# Substitutions in a minibinder against acyloxyacyl hydrolase

The target was acyloxyacyl hydrolase from Nibricoccus aquaticus, possibly a single domain of it: MTNHVTLAVQADSSMSSFKSLALVVTFLLSRLPLVHASASAEAPASIADDRLVFHGGVSGLFDSEKPPAIALEYRWSASKAGLQPWLGAGWATDGAIFAGGGLLHTWRVASRWELVTGFGPVYYDRHEGLDLGSQLEFYSFAEAGWEISPGRRLLLRFAHISNASMSEINPGTELLTLGFSLRLP

The starting design was a 64-residue minibinder: MSKKKRKKKKKFFSLVKYLIEMQFLDFKTQGLKKDGDLDGFTKKLIKILEKLKKKRFEKFKKEF

Structure prediction before any mutation:
């Protein structure tokens, strides 16, 4: 048995695990109003605060080419409804860019662990990257965060971009990124 | 709030609901298509999901 055959089988298992995780993310996004109502009663400033987020990793996660990507995001502190507005932009080494914003929600799921889910429209310019079918796309993400110290959170994010079948071309793409966020004064 | 503003708000929530639901369906169908080994069961699942996406899109068109 060669290593590439073993790696292919493990890659298929890893792909199924990522799909399962992505299904959980999608389910959690569909529950935002329910969890949001609970969170808005006790949303402490330290987790639903103004933040600057940097993250990087791979785009095209489930595609043959997996160009590296980086992204920057600004989060405003939670509104009365417990949702945080966000604006962000990303760039991949194949030249693709996306920029946009929306709403997100942060849960404290364990003593130092936060879960973030978010959604919003983005402008997408493929350049030499994937043809996603539209310059108007929608960005959905789930993110696990670990508080290194007060105001400093390490994060892992899974994101999905597609155009909700508003274009005939709609292959979608996914990003898996690692990064950190800093609470702002 | 006027009737016109109330109708705009209702259409906005309908749009957001459509976008979220379609993102979920998009992700599932796109993921299955990218798995590589498309056996008969997977192809049937993709067909069912594409039908659901089409039905959801037609429902959205009628509301909007």
């Amino acid at each position: 048995m060669t290593n590439h055959v073993t790696l292919a089988v493990q890659a298929d298992s890893s792909m199924s695990s990522f799909k399962s995780l992505a299904l959980v993310v999608t389910f959690l996004l569909s529950r935002l109003p329910l969890v949001h109502a609970s969170a808005s009663a006790e949303a402490p400033a330290s987790i639903a605060d103004d933040r600057l987020v940097f993250h990087g990793g791979v785009s095209g996660l489930f595609d043959s080419e997996k160009p590296p990507a980086i992204a920057l995001e600004y989060r405003w502190s939670a509104s009365k409804a417990g949702l945080q507005p966000w604006l962000g932009a990303g760039w991949a080494t194949d030249g693709a860019i996306f920029a946009g914003g929306g709403l997100l929600h942060t849960w404290r799921v364990a003593s130092r662990w936060e879960l973030v889910t978010g959604f919003g429209p983005v402008y997408y310019d493929r350049h030499e990257g994937l043809d996603l079918g539209s310059q108007l796309e929608f960005y959905s993400f789930a993110e696990a965060g670990w508080e290194i110290s007060p105001g400093r959170r390490l994060l892992l994010r899974f994101a999905h971009i597609s155009n909700a079948s508003m274009s005939e071309i709609n292959p979608g793409t996914e990003l898996l990124t690692l990064g950190f966020s800093l609470r702002l004064p | 709030m006027s009737k016109k503003k109330r109708k705009k708000k209702k259409k906005f929530f309908s749009l957001v609901k459509y976008l979220i639901e379609m993102q979920f369906l998009d992700f599932k169908t796109q993921g299955l298509k990218k798995d590589g080994d498309l056996d008969g069961f997977t192809k049937k699942l993709i067909k069912i999901l594409e039908k659901l996406k089409k039905k959801r899109f037609e429902k959205f068109k009628k509301e909007f």

All structures and binding effects described here were predicted computationally, and none was measured.

The target site combined strands bearing aromatic side chains (Phe119, Phe138, Phe158 and His160) and serines (Ser140 and Ser162) with a loop running from Asn163 to Gly172. The binder, two helices joined by a loop, laid its first helix across this surface, with its Leu19 and Ile20 against target Phe119 and its Lys34 reaching target Asp63. Each mutant was built on, and compared with, the best design so far, termed the template.

## K28R/K53L

Binder Lys28, in the first helix, had no stable target contact, whereas Lys53, in the second, hydrogen-bonded to target Ser165. The sequence containing K28R/K53L was predicted to bind far more loosely and was discarded. No reliable bound arrangement emerged. Leucine cannot hydrogen-bond to serine, which may have contributed, but the substitutions were not tested separately.

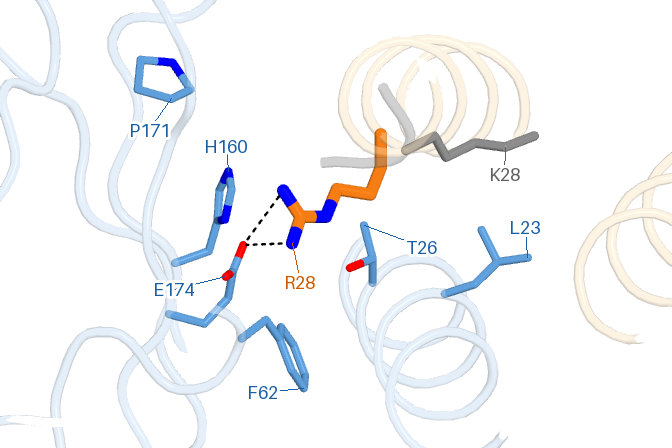
K28R near target Leu23, Phe62 and Glu174, with the old side chain gray, the new one orange and target residues blue. Throughout, dashed lines are the polar contacts of just the one model drawn; the text counts only contacts that most of the models share.

## Q23E

Binder Gln23, in the first helix, lay against target Phe119 and Phe138 and hydrogen-bonded to Ser140, Ser162 and the Phe138 backbone. For Q23E, the computed verdict on binding was strongly unfavorable, and the template stood. The mutant could not be placed confidently. Glutamate keeps the shape of glutamine but gains a charge and loses the amide donor, probably a poor exchange among aromatic rings.

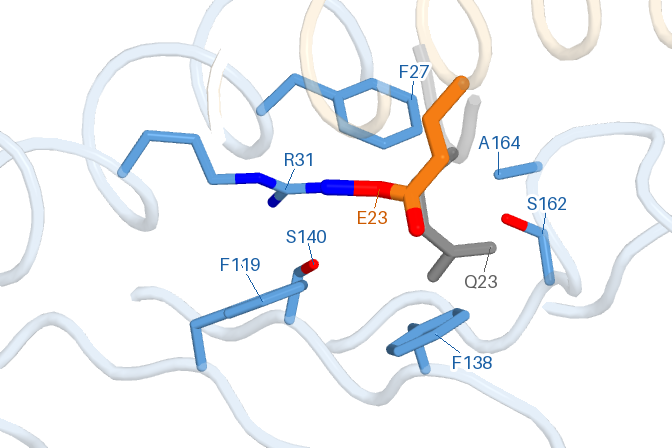
Q23E beside target Phe119, Phe138, Ser140 and Ser162.

## Q23L/D35E

This mutant altered Gln23, with its mixed polar and aromatic partners, and binder loop residue Asp35, which had no lasting contact. Introducing Q23L/D35E greatly decreased predicted affinity, so neither substitution was kept. The binding mode was uncertain. Leucine could suit the target's phenylalanines but offers nothing to its serines, a plausible cause, although a contribution from D35E was not excluded.

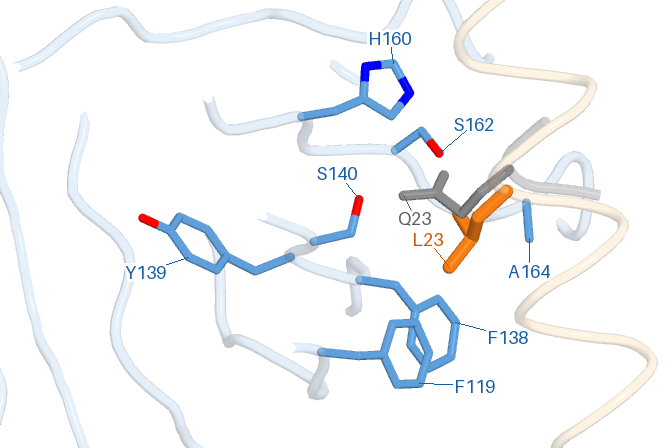
Q23L among target Phe119, Phe138, Ser140 and Ser162.

## F27L

Binder Phe27, a helical turn beyond Gln23, rested on target Phe158, His160 and Glu174. Relative to the template, modelled affinity decreased following F27L, and phenylalanine was retained. The contacts of Leu27 could not be assigned reliably. Hydrophobicity alone appeared insufficient, perhaps because a flat ring covers this patch better than a smaller, branched side chain.

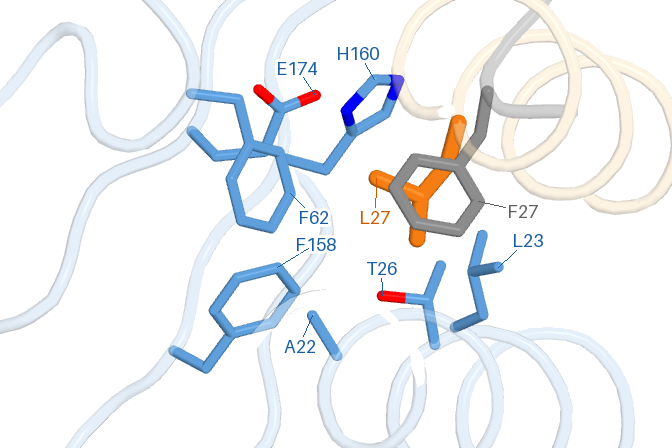
F27L facing target Phe158, His160 and Glu174.

## Q30N

Binder Gln30, in the first helix, hydrogen-bonded to the side chain and backbone of target Asn170 and leaned on Pro171. What Q30N produced was tighter predicted binding, and this mutant became the template.

Asn30 stayed against target Pro171 and bonded to the backbone of both Asn170 and Pro171. An amide held one methylene closer to the helix probably matched the loop's main chain better. The gain came although binder Met22 and Asp26 gave up some contacts with target Ala164 and Ser165.

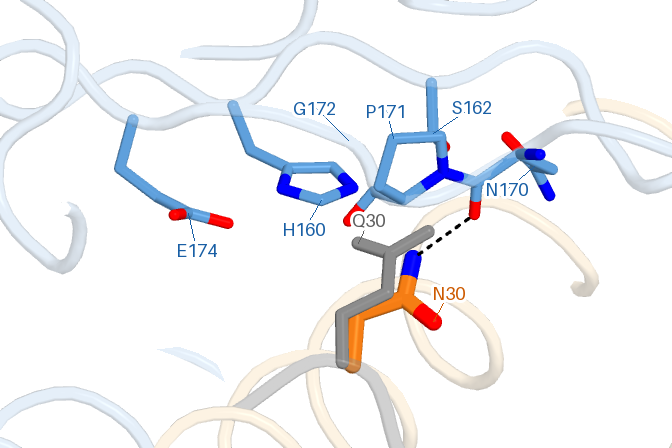
Q30N beside target Asn170, Pro171 and Gly172.

## G31V/L45I

Binder Gly31, in the first helix, only grazed target Lys19, and Leu45, in the second, had no persistent contact. The sequence containing G31V/L45I bound more tightly in the prediction, and both substitutions were carried forward.

Val31 now met target Phe62, while Ile45 remained outside the interface. Binder Met22 and Asp26 also recovered their lost contacts. Adding a nonpolar side chain beside an aromatic ring was a plausible benefit, as was replacing a flexible glycine within a helix, but the gain could be assigned only to the pair.

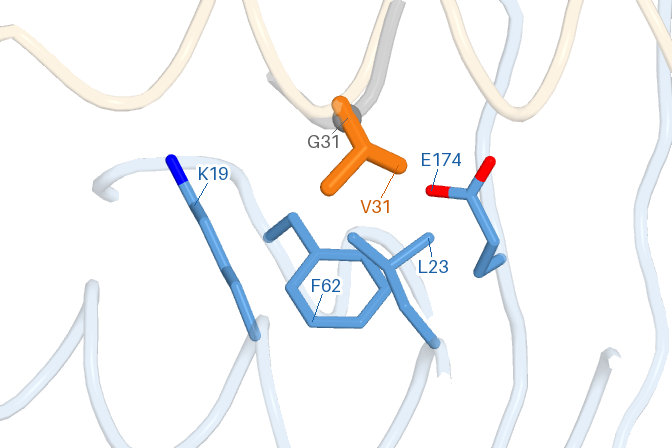
G31V near target Lys19, Leu23 and Phe62.

## F27Y/V31Q

In this template, binder Phe27 touched target Thr26, Phe158, His160 and Glu174, and binder Val31 touched target Phe62. The predicted effect of F27Y/V31Q on binding was very unfavorable, and the pair was rejected. No dependable complex was obtained. Both substitutions put polar groups where nonpolar side chains had packed, so either might have incurred a cost in shedding water.

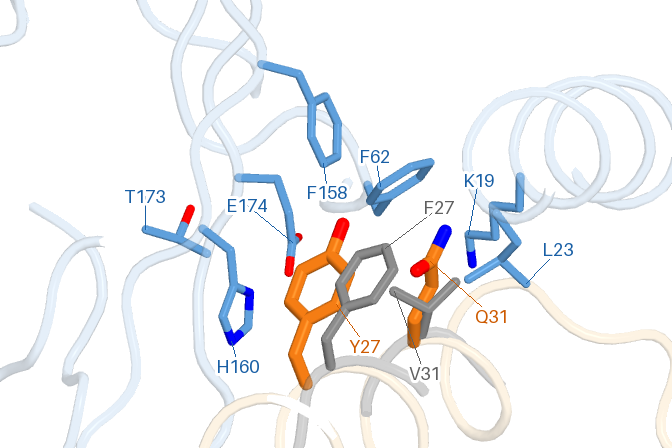
F27Y/V31Q laid onto the template's pose, with target Phe62, Phe158, His160 and Glu174.

## Y18R/F27G

Binder Tyr18, in the first helix, hydrogen-bonded to the backbone of target Ala164, while binder Phe27 covered the target patch around Phe158. Introducing Y18R/F27G sharply lowered computed affinity, leaving the template in place. The mutant's position on the target was unresolved. Glycine removes the ring entirely and tends to destabilize helices, a likely liability given F27L, though Y18R may also have mattered.

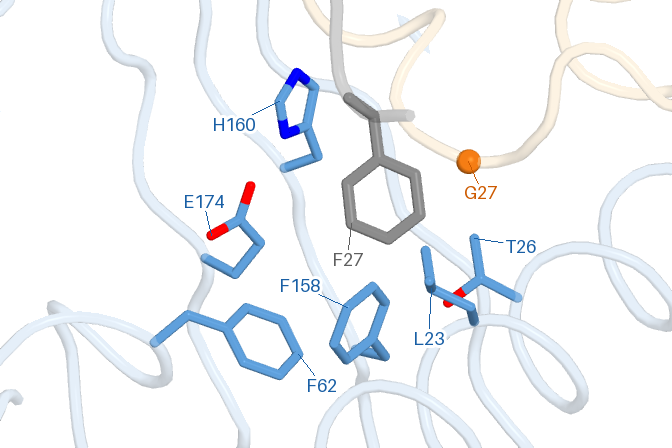
F27G laid onto the template's pose, with target Thr26, Phe158 and His160.

## Q23L/V31A

Binder Gln23 now lay against target Phe119, Phe138 and His160, bonding to Ser140 and the backbone of Phe138 and Ser162. Binder Val31 adjoined target Phe62. Expected affinity following Q23L/V31A fell far below that of the template, which was retained. New contacts could not be established. The result again suggested a need for the glutamine amide, although alanine may also have reached target Phe62 less well.

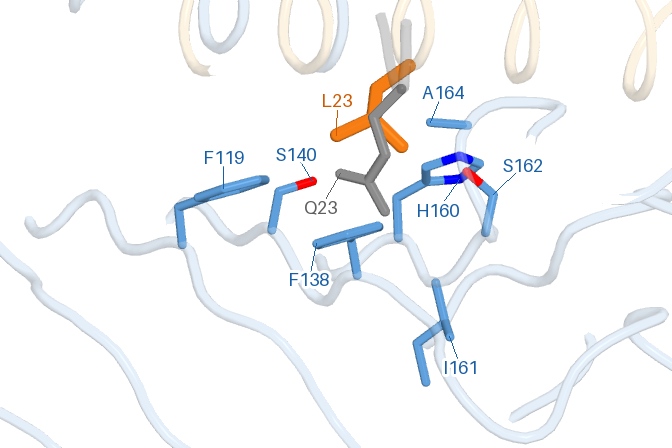
Q23L with target Phe119, Phe138, Ser140 and His160.

## K34R/G36R

Binder Lys34, at the end of the first helix, formed a salt bridge with target Asp63 and bonded to the backbone of Pro171 and Gly172. Gly36, in the binder loop, had no regular partner. K34R/G36R produced essentially unaltered predicted binding and was not adopted.

Arg34 preserved those interactions, adding a salt bridge to target Glu174 and packing against Phe62, while Arg36 stayed free. Contacts elsewhere were both gained and lost. Either cation seemed to suit this acidic patch, and the extra contacts brought no evident net advantage.

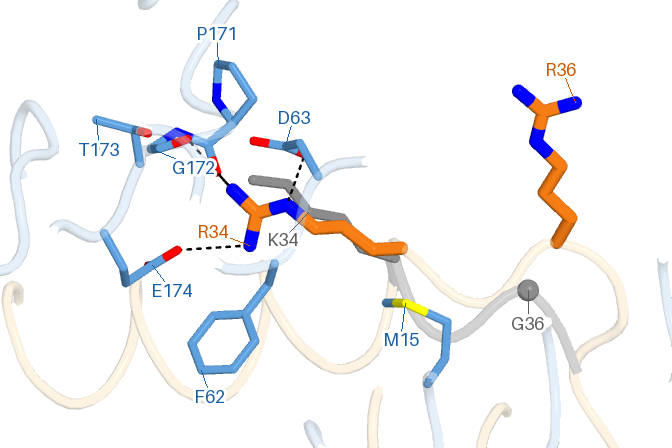
K34R/G36R near target Phe62, Asp63, Pro171 and Glu174.

## D26L/F27H

Binder Asp26, in the first helix, hydrogen-bonded to target Ser162, Ser165, Asn170 and the Ala164 backbone, while its neighbor Phe27 sat against target Phe158 and His160. The sequence containing D26L/F27H was modelled as binding much more loosely and was set aside. It had no trustworthy placement. Leucine cannot replace a carboxylate as a hydrogen-bond acceptor, and histidine is smaller and more polar than phenylalanine, so either could have been responsible.

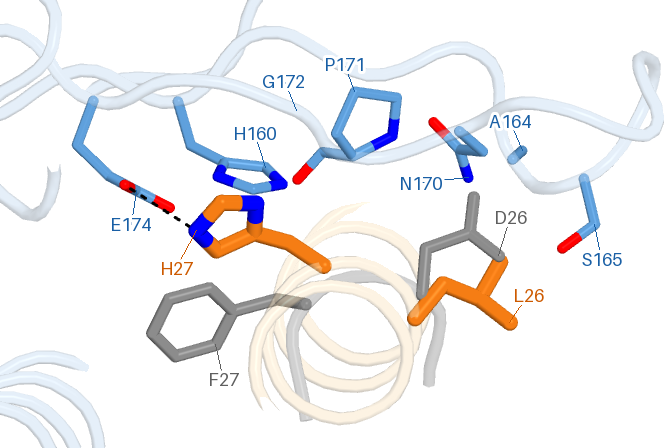
D26L/F27H beside target His160, Ala164, Ser165 and Asn170.

## L38K/I48E

Neither Leu38, in the binder loop, nor Ile48, in its second helix, consistently touched the target. For L38K/I48E, the computed verdict was favorable, and the mutant became the template.

Lys38 and Glu48 also stayed off the target, and binder Met22, Gln23 and Asp26 shed some contacts, so the interface did not explain the gain. Charged residues may simply have suited these positions in the binder's own fold.

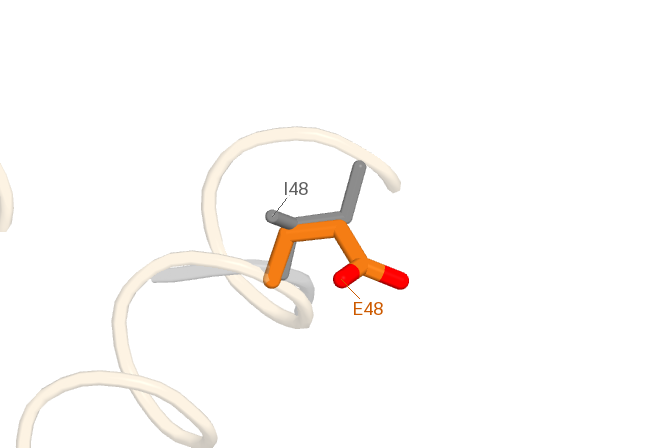
I48E, with no target residue close enough to be drawn.

## K17V/E58K

Binder Lys17 and Glu58, in the first and second helices respectively, lacked stable target contacts. Introducing K17V/E58K greatly reduced predicted affinity, and the pair was dropped. Neither new residue engaged the target, leaving the loss unexplained by contacts. The low helix propensity of valine or an altered charge distribution might have been involved.

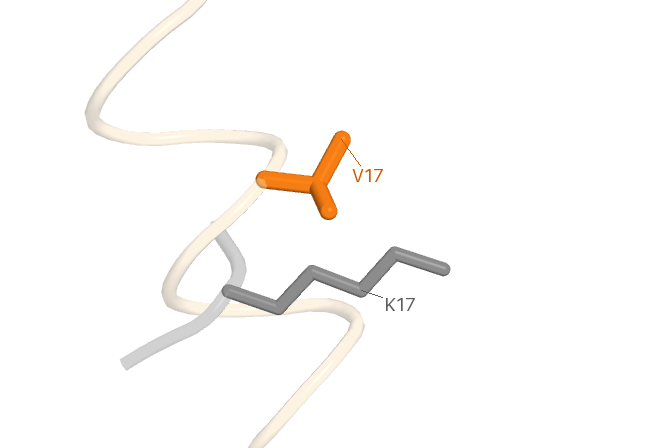
K17V, with no target residue within drawing distance.

## K11F/L52M

Binder Lys11, in the first helix, and Leu52, in the second, likewise lay outside the interface. Modelled affinity decreased steeply following K11F/L52M, and the template was kept. Phe11 and Met52 found no steady partners, but binder Tyr18 lost its hydrogen bond to the target Ala164 backbone. This suggested an indirect disturbance of the binding helix, attributable to neither substitution individually.

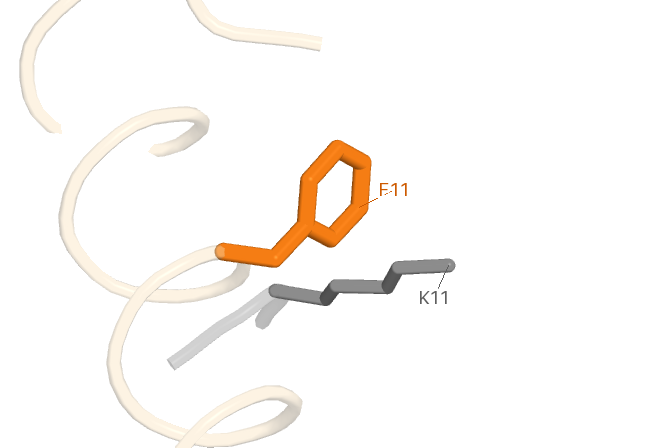
K11F, with no target residue near enough to show.

## G36E/E58K

Binder Gly36, in the loop, and Glu58, in the second helix, had no sustained target interactions. What G36E/E58K produced was little change in predicted binding, and it was not carried forward. The binder shifted on the target, yet neither new side chain made lasting contact. E58K was therefore tolerated in this pairing, which hinted, without proof, that K17V had contributed to the earlier loss.

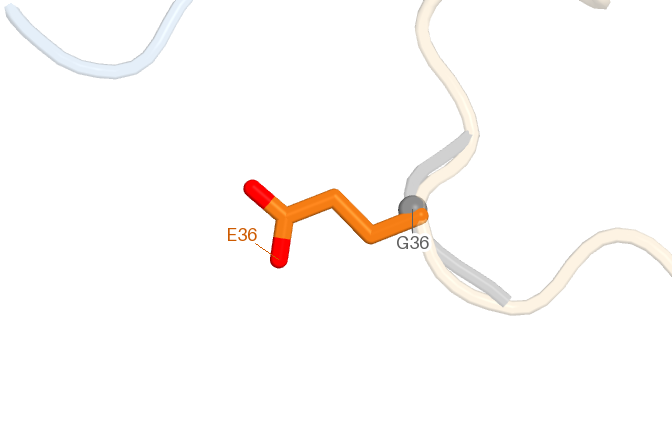
G36E, with the old binder laid onto the new pose and no target residue in range.

## D37N/F41E

Binder loop residue Asp37 brushed target Asp12, while binder Phe41, in the second helix, had no steady partner. The computed verdict on D37N/F41E was neutral, and the template remained. Neither Asn37 nor Glu41 held a target contact, consistent with these positions contributing little to recognition.

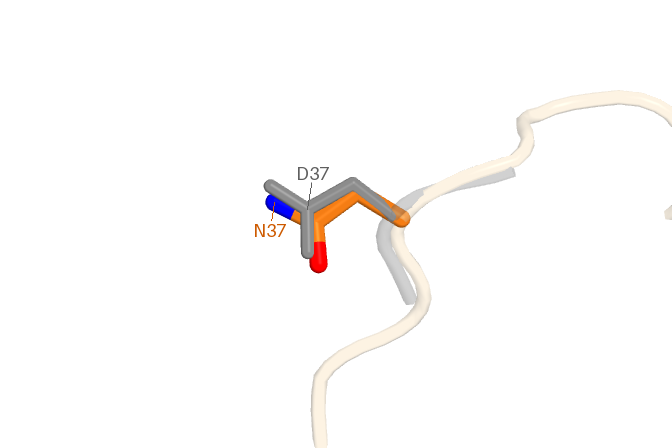
D37N, with the old binder laid onto the new pose and no target residue nearby.

## L32K/K53Q

Binder Leu32, in the first helix, had no stable contact, and Lys53 by now only skimmed target Ser165 and Asn170. The sequence containing L32K/K53Q was predicted to bind more tightly, and both substitutions were kept.

Lys32 remained clear of the target and Gln53 was as peripheral as the lysine had been, but binder Phe57 gained packing against target Met166. The pair may have acted indirectly, letting the second helix settle against the target loop.

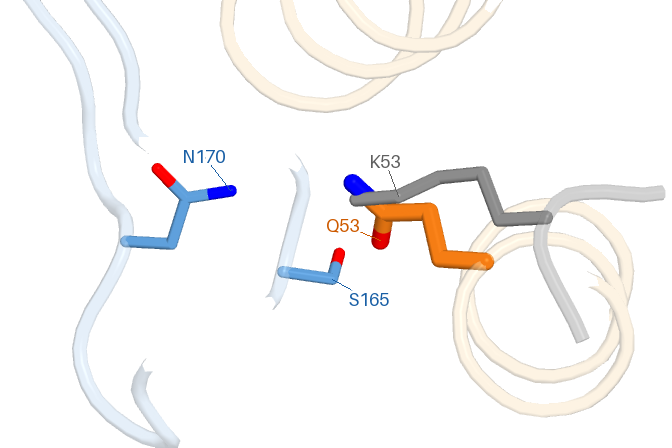
K53Q beside target Ser165 and Asn170.

## The final design: Q30N/G31V/L32K/L38K/L45I/I48E/K53Q

That mutant was the best design overall: MSKKKRKKKKKFFSLVKYLIEMQFLDFKTNVKKKDGDKDGFTKKIIKELEKLQKKRFEKFKKEF

It was predicted to bind far better than the starting design, and its interface was modelled with confidence.

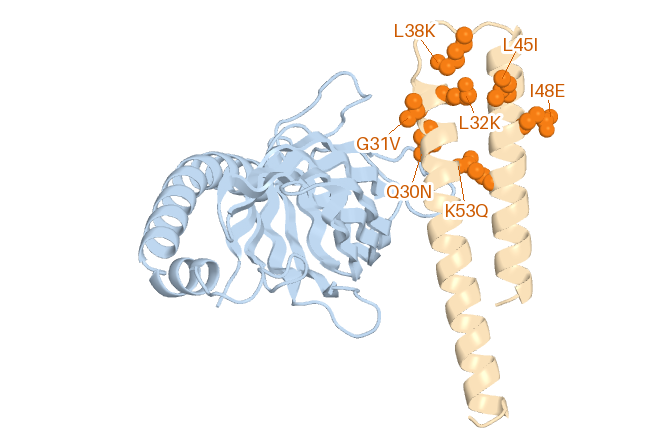
The final complex, with the target pale blue, the binder pale orange and side chains that differ from the start as orange spheres.

## What the target wanted from a binder

The predictions favored a helix presenting nonpolar and hydrogen-bonding side chains along the same face. At its center were a neutral amide, Gln23, for target Phe138, Ser140 and Ser162, and a nonpolar ring, Phe27, for target Phe158 and His160. The short amide of binder Asn30 was preferred against the backbone of target Asn170 and Pro171. Single substitutions supported each of these preferences.

Paired substitutions pointed more tentatively to an acceptor, Asp26, for target Ser162 and Asn170, a compact hydrophobic residue, Val31, for target Phe62, and lysine or arginine at position 34 for target Asp63. Binder Tyr18 and Met22 met target Ala164, binder Leu19 and Ile20 covered target Phe119, and binder Phe57 and Phe60 lay against target Met166, although none was varied alone.

The predictions disfavored a charged or purely aliphatic residue at binder position 23, and every mutant that replaced Phe27 or Asp26. Substitutions away from the interface could raise or sharply lower predicted affinity, so a lack of target contacts did not make a position safe to change.